# Editing a minibinder against a Flavobacterium NlpE domain protein

A tyrosine on a target loop lies against the binder's third helix, forming the landmark of this site. The target is an NlpE N-terminal domain-containing protein from Flavobacterium, and its partner is a 67-residue minibinder. All structures and binding effects here are computed predictions, not experimental measurements.

Target sequence: MRKIAFVFALLALTVACKKNSDKEKTTDSDIDMVPTVQEECYEYRKDGNTIYMHLKKEANAVTGNLDYAYSEKDSNTGTFSGTIKNDILIAIYTFTSEGMESKREIAFQVKDKTLIEGYGEVEEKNGTVTFKNPDKLVFNSGMPLTKVDCKK

Starting binder: QEENMNKTFEERYEEAIEEMKEYILEYLEENGEPPTLDELKDAFRGYQGFPSDLIAAFAAYAFALLQ

Backbone model:
Amino acid sequence: MRKIAFVFALLALTVACKKNSDKEKTTDSDIDMVPTVQEECYEYRKDGNTIYMHLKKEANAVTGNLDYAYSEKDSNTGTFSGTIKNDILIAIYTFTSEGMESKREIAFQVKDKTLIEGYGEVEEKNGTVTFKNPDKLVFNSGMPLTKVDCKK
Amino acid sequence: QEENMNKTFEERYEEAIEEMKEYILEYLEENGEPPTLDELKDAFRGYQGFPSDLIAAFAAYAFALLQ
């Protein structure tokens, strides 16, 4: 009489799992290209005249700020966007002068941590002053910009 | 008698460069040294309706041409 064997069927609730594919990507594809932006600053300062450039470079693309301050009465501030190729920077400079926005091409030759502005014949196209012959620019400015630490 | 607005940009530009070069050379002859960039810019302020940034760029180019 009476000896009952207890069989305990324990329910194991193992539904916590996901059945997602164990897509384990190697970190290789996640560490592909990190954009490398180089920042450089250049300054000319003499006789109350200052030219300051903050240059951002990524591959051949350049952007930045360019400020001219002549005798503190004439200042031109603006941004530029363009390219650098074979140590020649050519860009469209969008600037404010006397409260008016204007656009012109600028050119600089990079030489030994120095920027030398280039000049040449210009024309106006669609309200932008551009070089007629970029291959004939003269890079002999008496106001060379030298590399300096970037200001915050 | 002729209004500046009847000239093309190129005509005004060429006149600006030539007059700036002439100004530099005359100044040098009279004073024994060239004008400063600021003096040249002030002498040509508003020349033929150009904004001051362009006057400064043209002045710098005029100096470069005379080197």

That tyrosine is target Tyr119. Binder helices 1 and 3 meet the stretch running from it to Glu124, while helix 2 faces target Tyr70 and Asp74. Each trial edits the best binder so far, called the baseline.

## Trial 1: Asp53Ile

Binder Asp53, in helix 3, touches target Asn76 and Phe95 and forms a salt bridge with Arg104. With isoleucine, the design ranks lower and is dropped. Ile53 reaches target Tyr68 and Tyr93 too, but the added packing probably cannot repay the lost charge pair and the hydrogen bonds lost elsewhere.

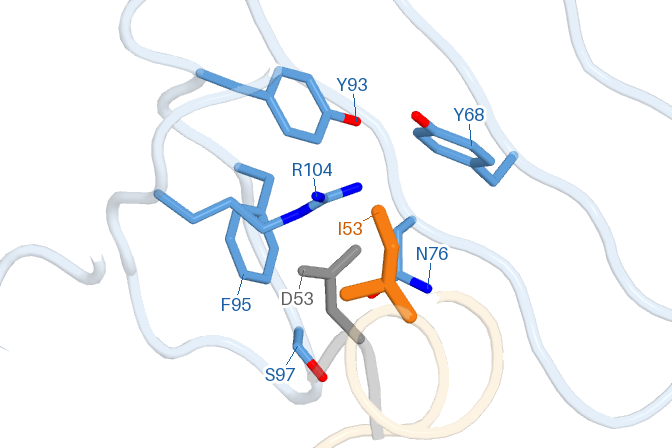
Asp53Ile is shown with the old side chain gray, the new one orange and target residues, including Asn76, Phe95 and Arg104, blue. Dashes in these pictures mark polar contacts in a single prediction; the description keeps to bonds found in a majority of the models.

## Trial 2: Tyr61Met

Binder Tyr61, farther along helix 3, rests against target Tyr119 and Gly120. Predicted affinity is far lower with methionine, so the baseline stands. The variant cannot be placed reliably on the target, suggesting that a flexible chain is a poor substitute for the flat ring.

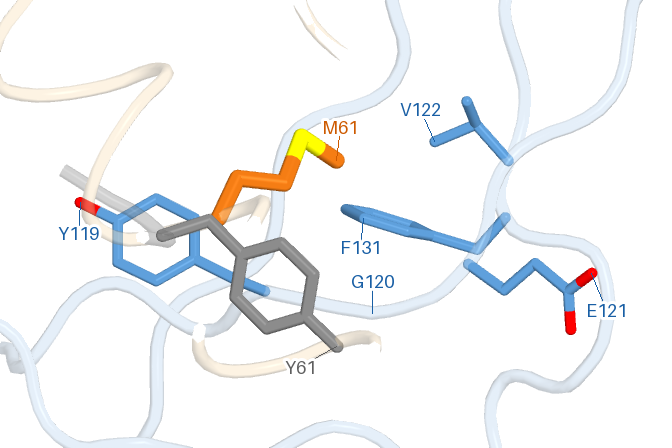
Tyr61Met is shown with target Tyr119, Gly120 and Val122.

## Trial 3: Tyr13Lys + Asp53Tyr

Binder Tyr13, in helix 1, touches target Glu121 and Val122 and hydrogen-bonds to the Gly120 backbone; binder Asp53 pairs with target Arg104. The double edit comes out far behind in the prediction and is discarded. No dependable binding arrangement emerges. Losing the salt bridge may contribute, but neither edit can be blamed alone.

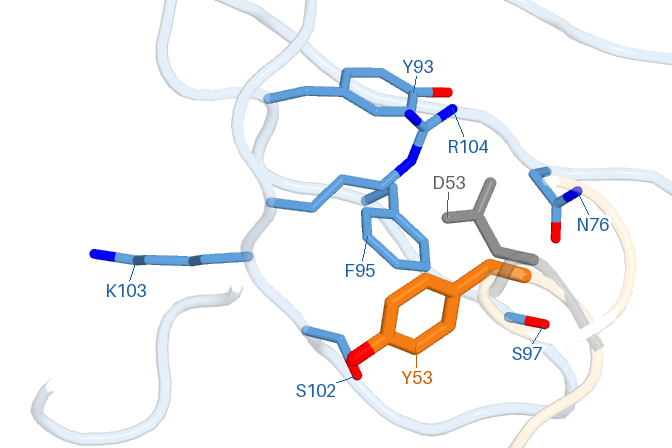
Asp53Tyr is laid onto the earlier design's pose, beside target Asn76, Phe95 and Arg104.

## Trial 4: Gln67Lys

The binder's terminal Gln67 only grazes target Asn140. Lysine ranks about the same and is not kept. It brushes target Asn140 and Gly142, probably too lightly to matter.

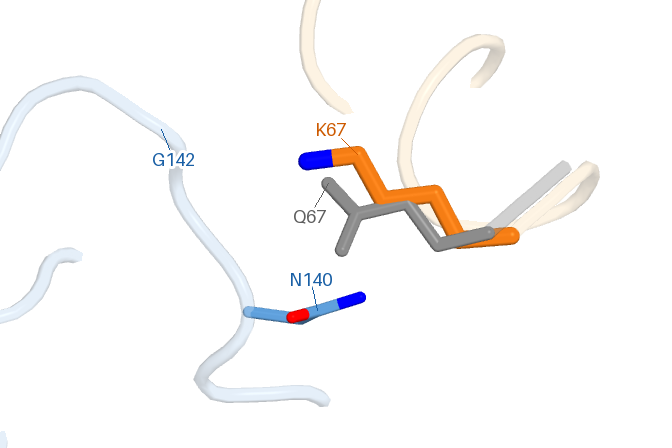
Gln67Lys appears near target Asn140 and Gly142.

## Trial 5: Leu37Phe + Lys41Arg

In helix 2, binder Leu37 lies against target Tyr70 and Met143, while binder Lys41 touches target Tyr70 and pairs with Asp74. The variant outperforms the baseline in silico, and both edits carry forward.

The contacts persist, and Arg41 adds a hydrogen bond to the backbone of target Ser71. Either that bond or the broader surface of phenylalanine could explain the gain; this trial cannot separate them.

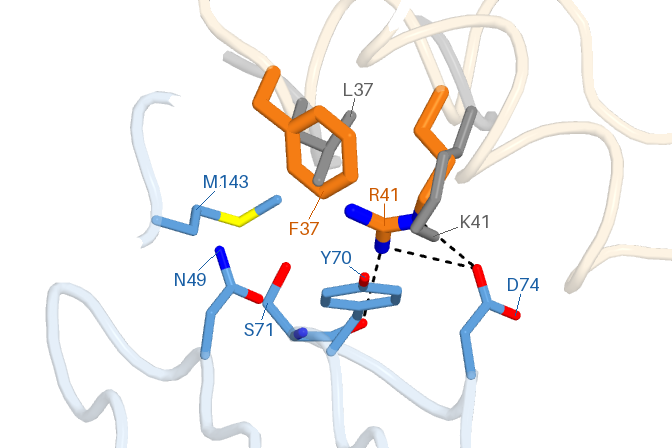
Leu37Phe + Lys41Arg is shown with target Tyr70, Ser71, Asp74 and Met143.

## Trial 6: Tyr13Gln

Binder Tyr13 lies along target Glu121 and Val122, bonding to the Gly120 backbone. Glutamine ranks higher and joins the baseline.

Gln13 still touches target Glu121 but hydrogen-bonds to the Val122 backbone instead. Its flexible amide may fit this exposed main chain better than a bulky ring does. Nearby packing also shifts, with binder Tyr61 reaching target Val138.

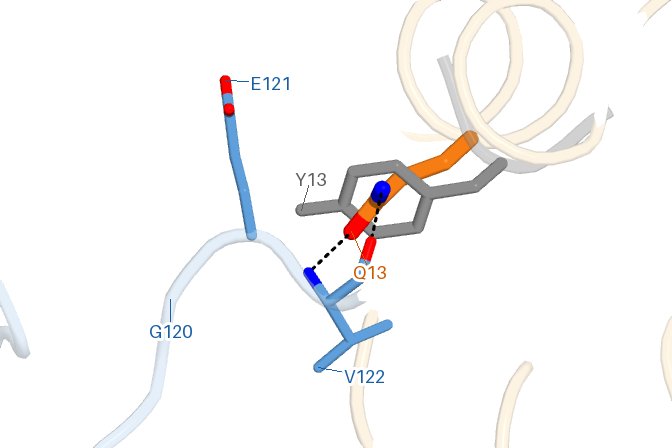
Tyr13Gln sits beside target Gly120, Glu121 and Val122.

## Trial 7: Asp38Asn

Binder Asp38, in helix 2, hydrogen-bonds to target Asn49. Predicted affinity is essentially unchanged with asparagine, so aspartate stays. Asn38 keeps that bond and adds another to the backbone of target Asp47, a reminder that an extra hydrogen bond need not improve a design.

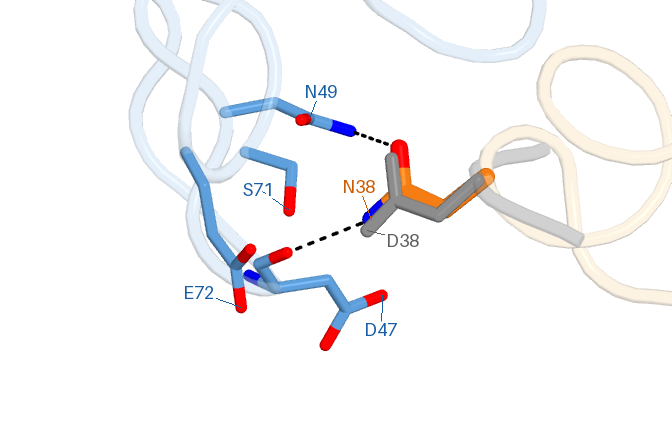
Asp38Asn is shown with target Asp47, Asn49 and Ser71.

## Trial 8: Ala57Tyr

Binder Ala57, in helix 3, scarcely reaches target Tyr119. Tyrosine comes out ahead in the prediction and is carried forward.

The new ring lies against target Tyr119 and Val122, and Tyr57 hydrogen-bonds to the Gly120 backbone. It probably fills space that alanine leaves empty while satisfying a polar main-chain group. Binder Asp53 also gains contacts with target Asn76 and Arg104, so the whole helix may seat better.

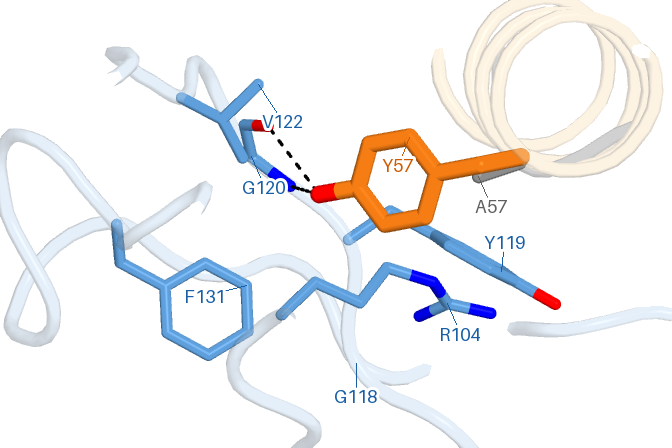
Ala57Tyr is shown among target Arg104, Tyr119, Gly120 and Val122.

## Trial 9: Arg41Lys

Binder Arg41 touches target Tyr70, pairs with Asp74 and bonds to the Ser71 backbone. Restoring lysine leaves the ranking about level, and arginine remains.

Lys41 loses the backbone bond but keeps the salt bridge and the contact with target Tyr70. This points to binder Phe37 as the likelier source of the gain in trial 5, although the baseline has changed since.

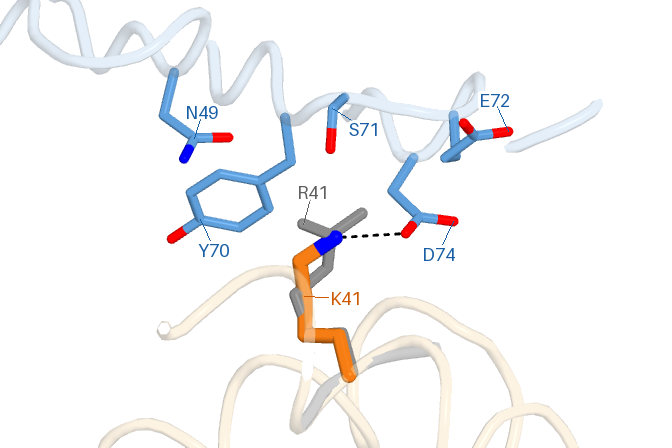
Arg41Lys appears with target Tyr70, Ser71 and Asp74.

## Trial 10: Glu3Asn + Tyr61Glu

Binder Glu3, near the chain's start, has no lasting target contact. Binder Tyr61 now touches target Tyr119, Gly120 and Val138 and bonds to the Glu121 backbone. Together the edits are expected to hurt, and both are dropped.

Asn3 stays uninvolved, Glu61 retains only target Tyr119, and binder Gln13, Tyr57 and Phe58 lose their packing against target Val122, though new backbone bonds form. Removing the ring is the likelier cause, consistent with trial 2, but it is not isolated here.

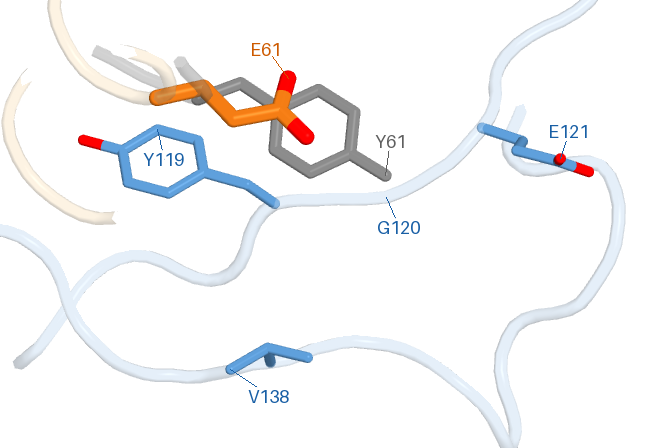
Tyr61Glu is shown with target Tyr119, Gly120, Glu121 and Val138.

## Trial 11: Asp42Asn

Binder Asp42, in helix 2, sits near another negative charge, target Glu72. Asparagine makes no clear difference in silico and is not adopted. Asn42 only skims that glutamate, so any repulsion it relieves is probably mild.

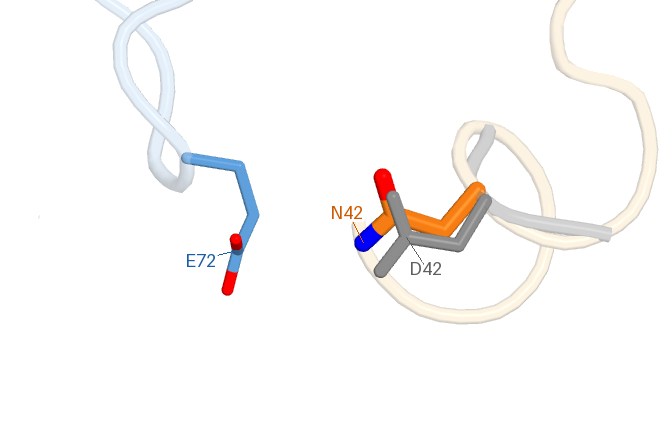
Asp42Asn appears beside target Glu72.

## Trial 12: Asp38Asn

In the current baseline, binder Asp38 hydrogen-bonds to target Ser71 as well as Asn49. Asparagine again ranks level, and aspartate stays. Asn38 exchanges target Ser71 for the Asp47 backbone, apparently an even trade.

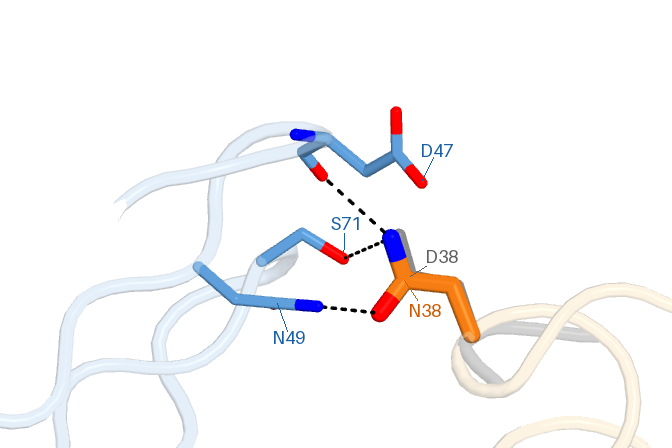
Asp38Asn is drawn with target Asp47, Asn49 and Ser71.

## Trial 13: Ser52His

Binder Ser52, at the start of helix 3, hydrogen-bonds to target Glu98. Histidine is expected neither to help nor to hurt, and is set aside. It touches target Asp74, Ser75 and Glu98 and bonds to Ser97. Stripping water from these polar groups may offset the added contact.

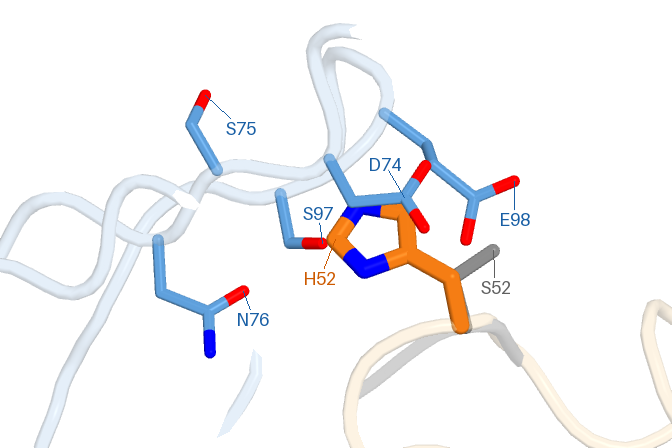
Ser52His is shown with target Asp74, Ser75, Ser97 and Glu98.

## Trial 14: Gln13Tyr + Tyr57Ser

Binder Gln13 and Tyr57 both touch target Val122, and they bond to the backbones of target Val122 and Gly120, respectively. The variant underperforms by a wide margin in silico, so the baseline holds.

Both bonds disappear, as does the one from binder Arg41 to target Ser71. Tyr13 keeps its packing, but Ser57 hardly reaches target Arg104 or Tyr119. Each edit removes an earlier improvement, so both plausibly contribute, in unknown shares.

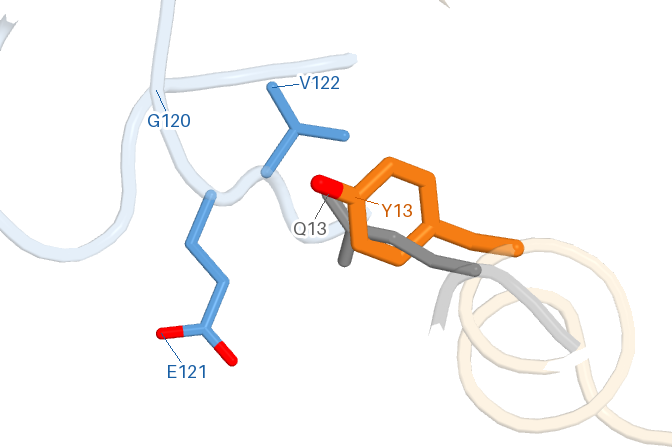
Gln13Tyr is shown beside target Gly120, Glu121 and Val122.

## Trial 15: Ala60Val

Binder Ala60, in helix 3, rests against target Tyr119. Predicted affinity holds steady with valine, and alanine is retained. Val60 meets the same ring and finds no new partner, suggesting that a methyl group suffices.

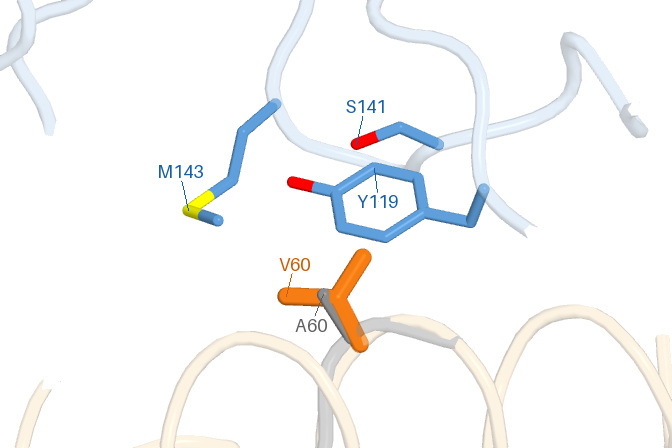
Ala60Val appears with target Tyr119, Ser141 and Met143.

## Trial 16: Ser52Ala

This edit removes the hydroxyl of binder Ser52, a residue hydrogen-bonded to target Glu98. The two designs rank about equally, so serine stays. Ala52 bonds to the same glutamate through its backbone, which may explain why the side chain matters little.

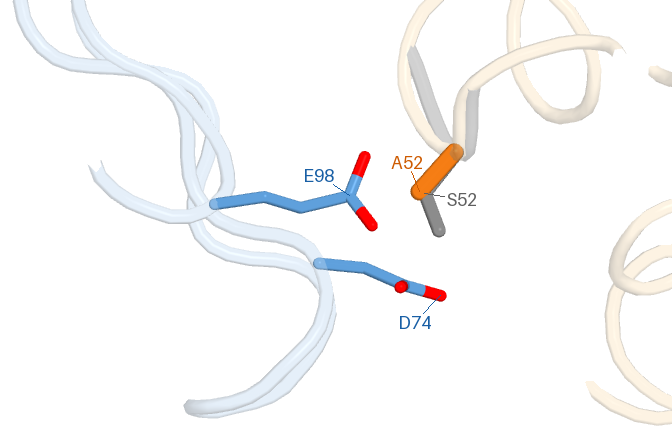
Ser52Ala is shown near target Asp74 and Glu98.

## Trial 17: Phe9His + Asp38Thr

Binder Phe9, in helix 1, covers target Val122, Glu123, Glu124 and Val129; binder Asp38 bonds to target Asn49 and Ser71. The pair comes out even in the prediction and is not kept. His9 retains only target Val122, and Thr38 only target Ser71. The contacts do not explain why these losses are tolerated.

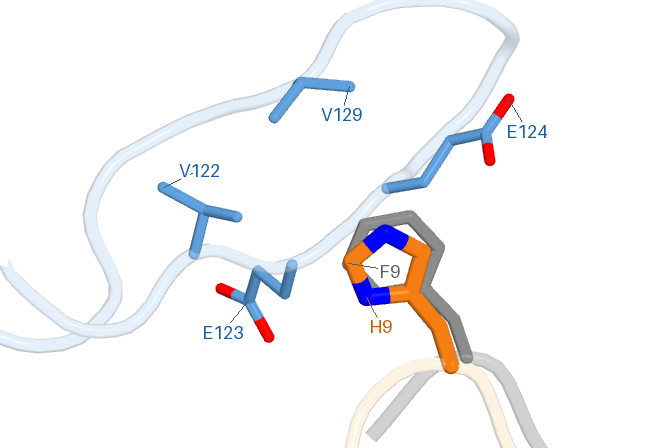
Phe9His is drawn with target Val122, Glu123, Glu124 and Val129.

## Trial 18: Pro51Ala

Binder Pro51, in the loop before helix 3, makes glancing contact with target Glu98. Alanine leaves predicted affinity much the same, and proline remains. Ala51 has no persistent target contact, consistent with a peripheral position.

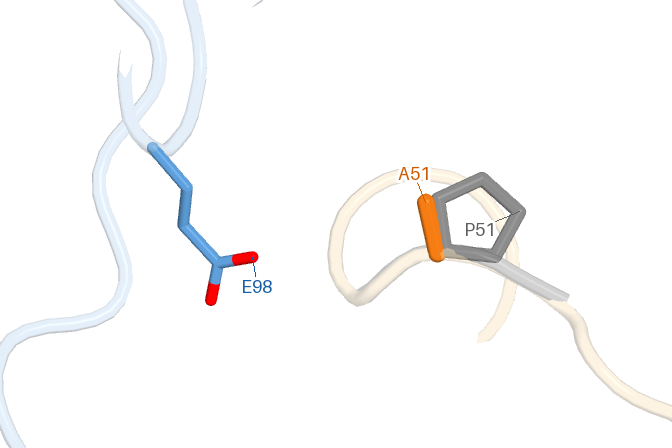
Pro51Ala appears near target Glu98.

## The resulting design

The best design is the baseline from trial 8, carrying Tyr13Gln + Leu37Phe + Lys41Arg + Ala57Tyr. It ranks far higher than the start, and its interface is predicted with confidence.

Final binder: QEENMNKTFEERQEEAIEEMKEYILEYLEENGEPPTFDELRDAFRGYQGFPSDLIAYFAAYAFALLQ

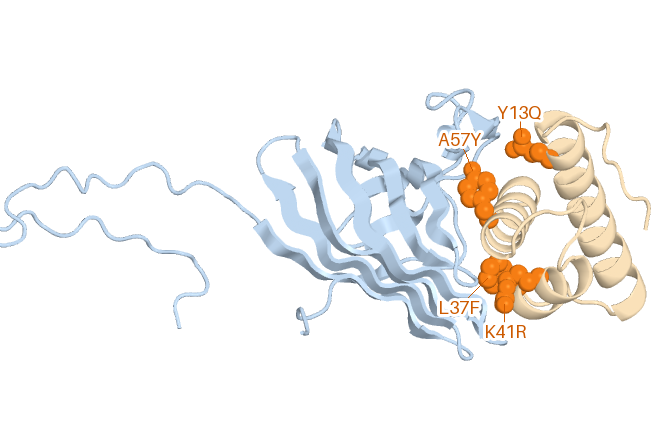
The final complex shows the target in pale blue and the binder in pale orange, with side chains that differ from the start as orange spheres.

## What this target wants from a binder

Along target Tyr119 to Val122, the predictions favor side chains that combine packing with hydrogen bonds to the backbone: tyrosines at binder positions 57 and 61, and glutamine at 13. They also favor aspartate at binder position 53, opposite target Arg104.

On helix 2, the favored design sets Phe37 against target Tyr70 and Met143, although that edit is never tested alone. Arginine and lysine serve about equally at binder position 41, facing target Asp74.

The predictions argue against a small residue at binder position 57, losing the ring at 61, or trading the charge at 53 for hydrophobic bulk. The substitutions tried at binder positions 9, 38, 42, 51, 52, 60 and 67 change little, even when they add contacts.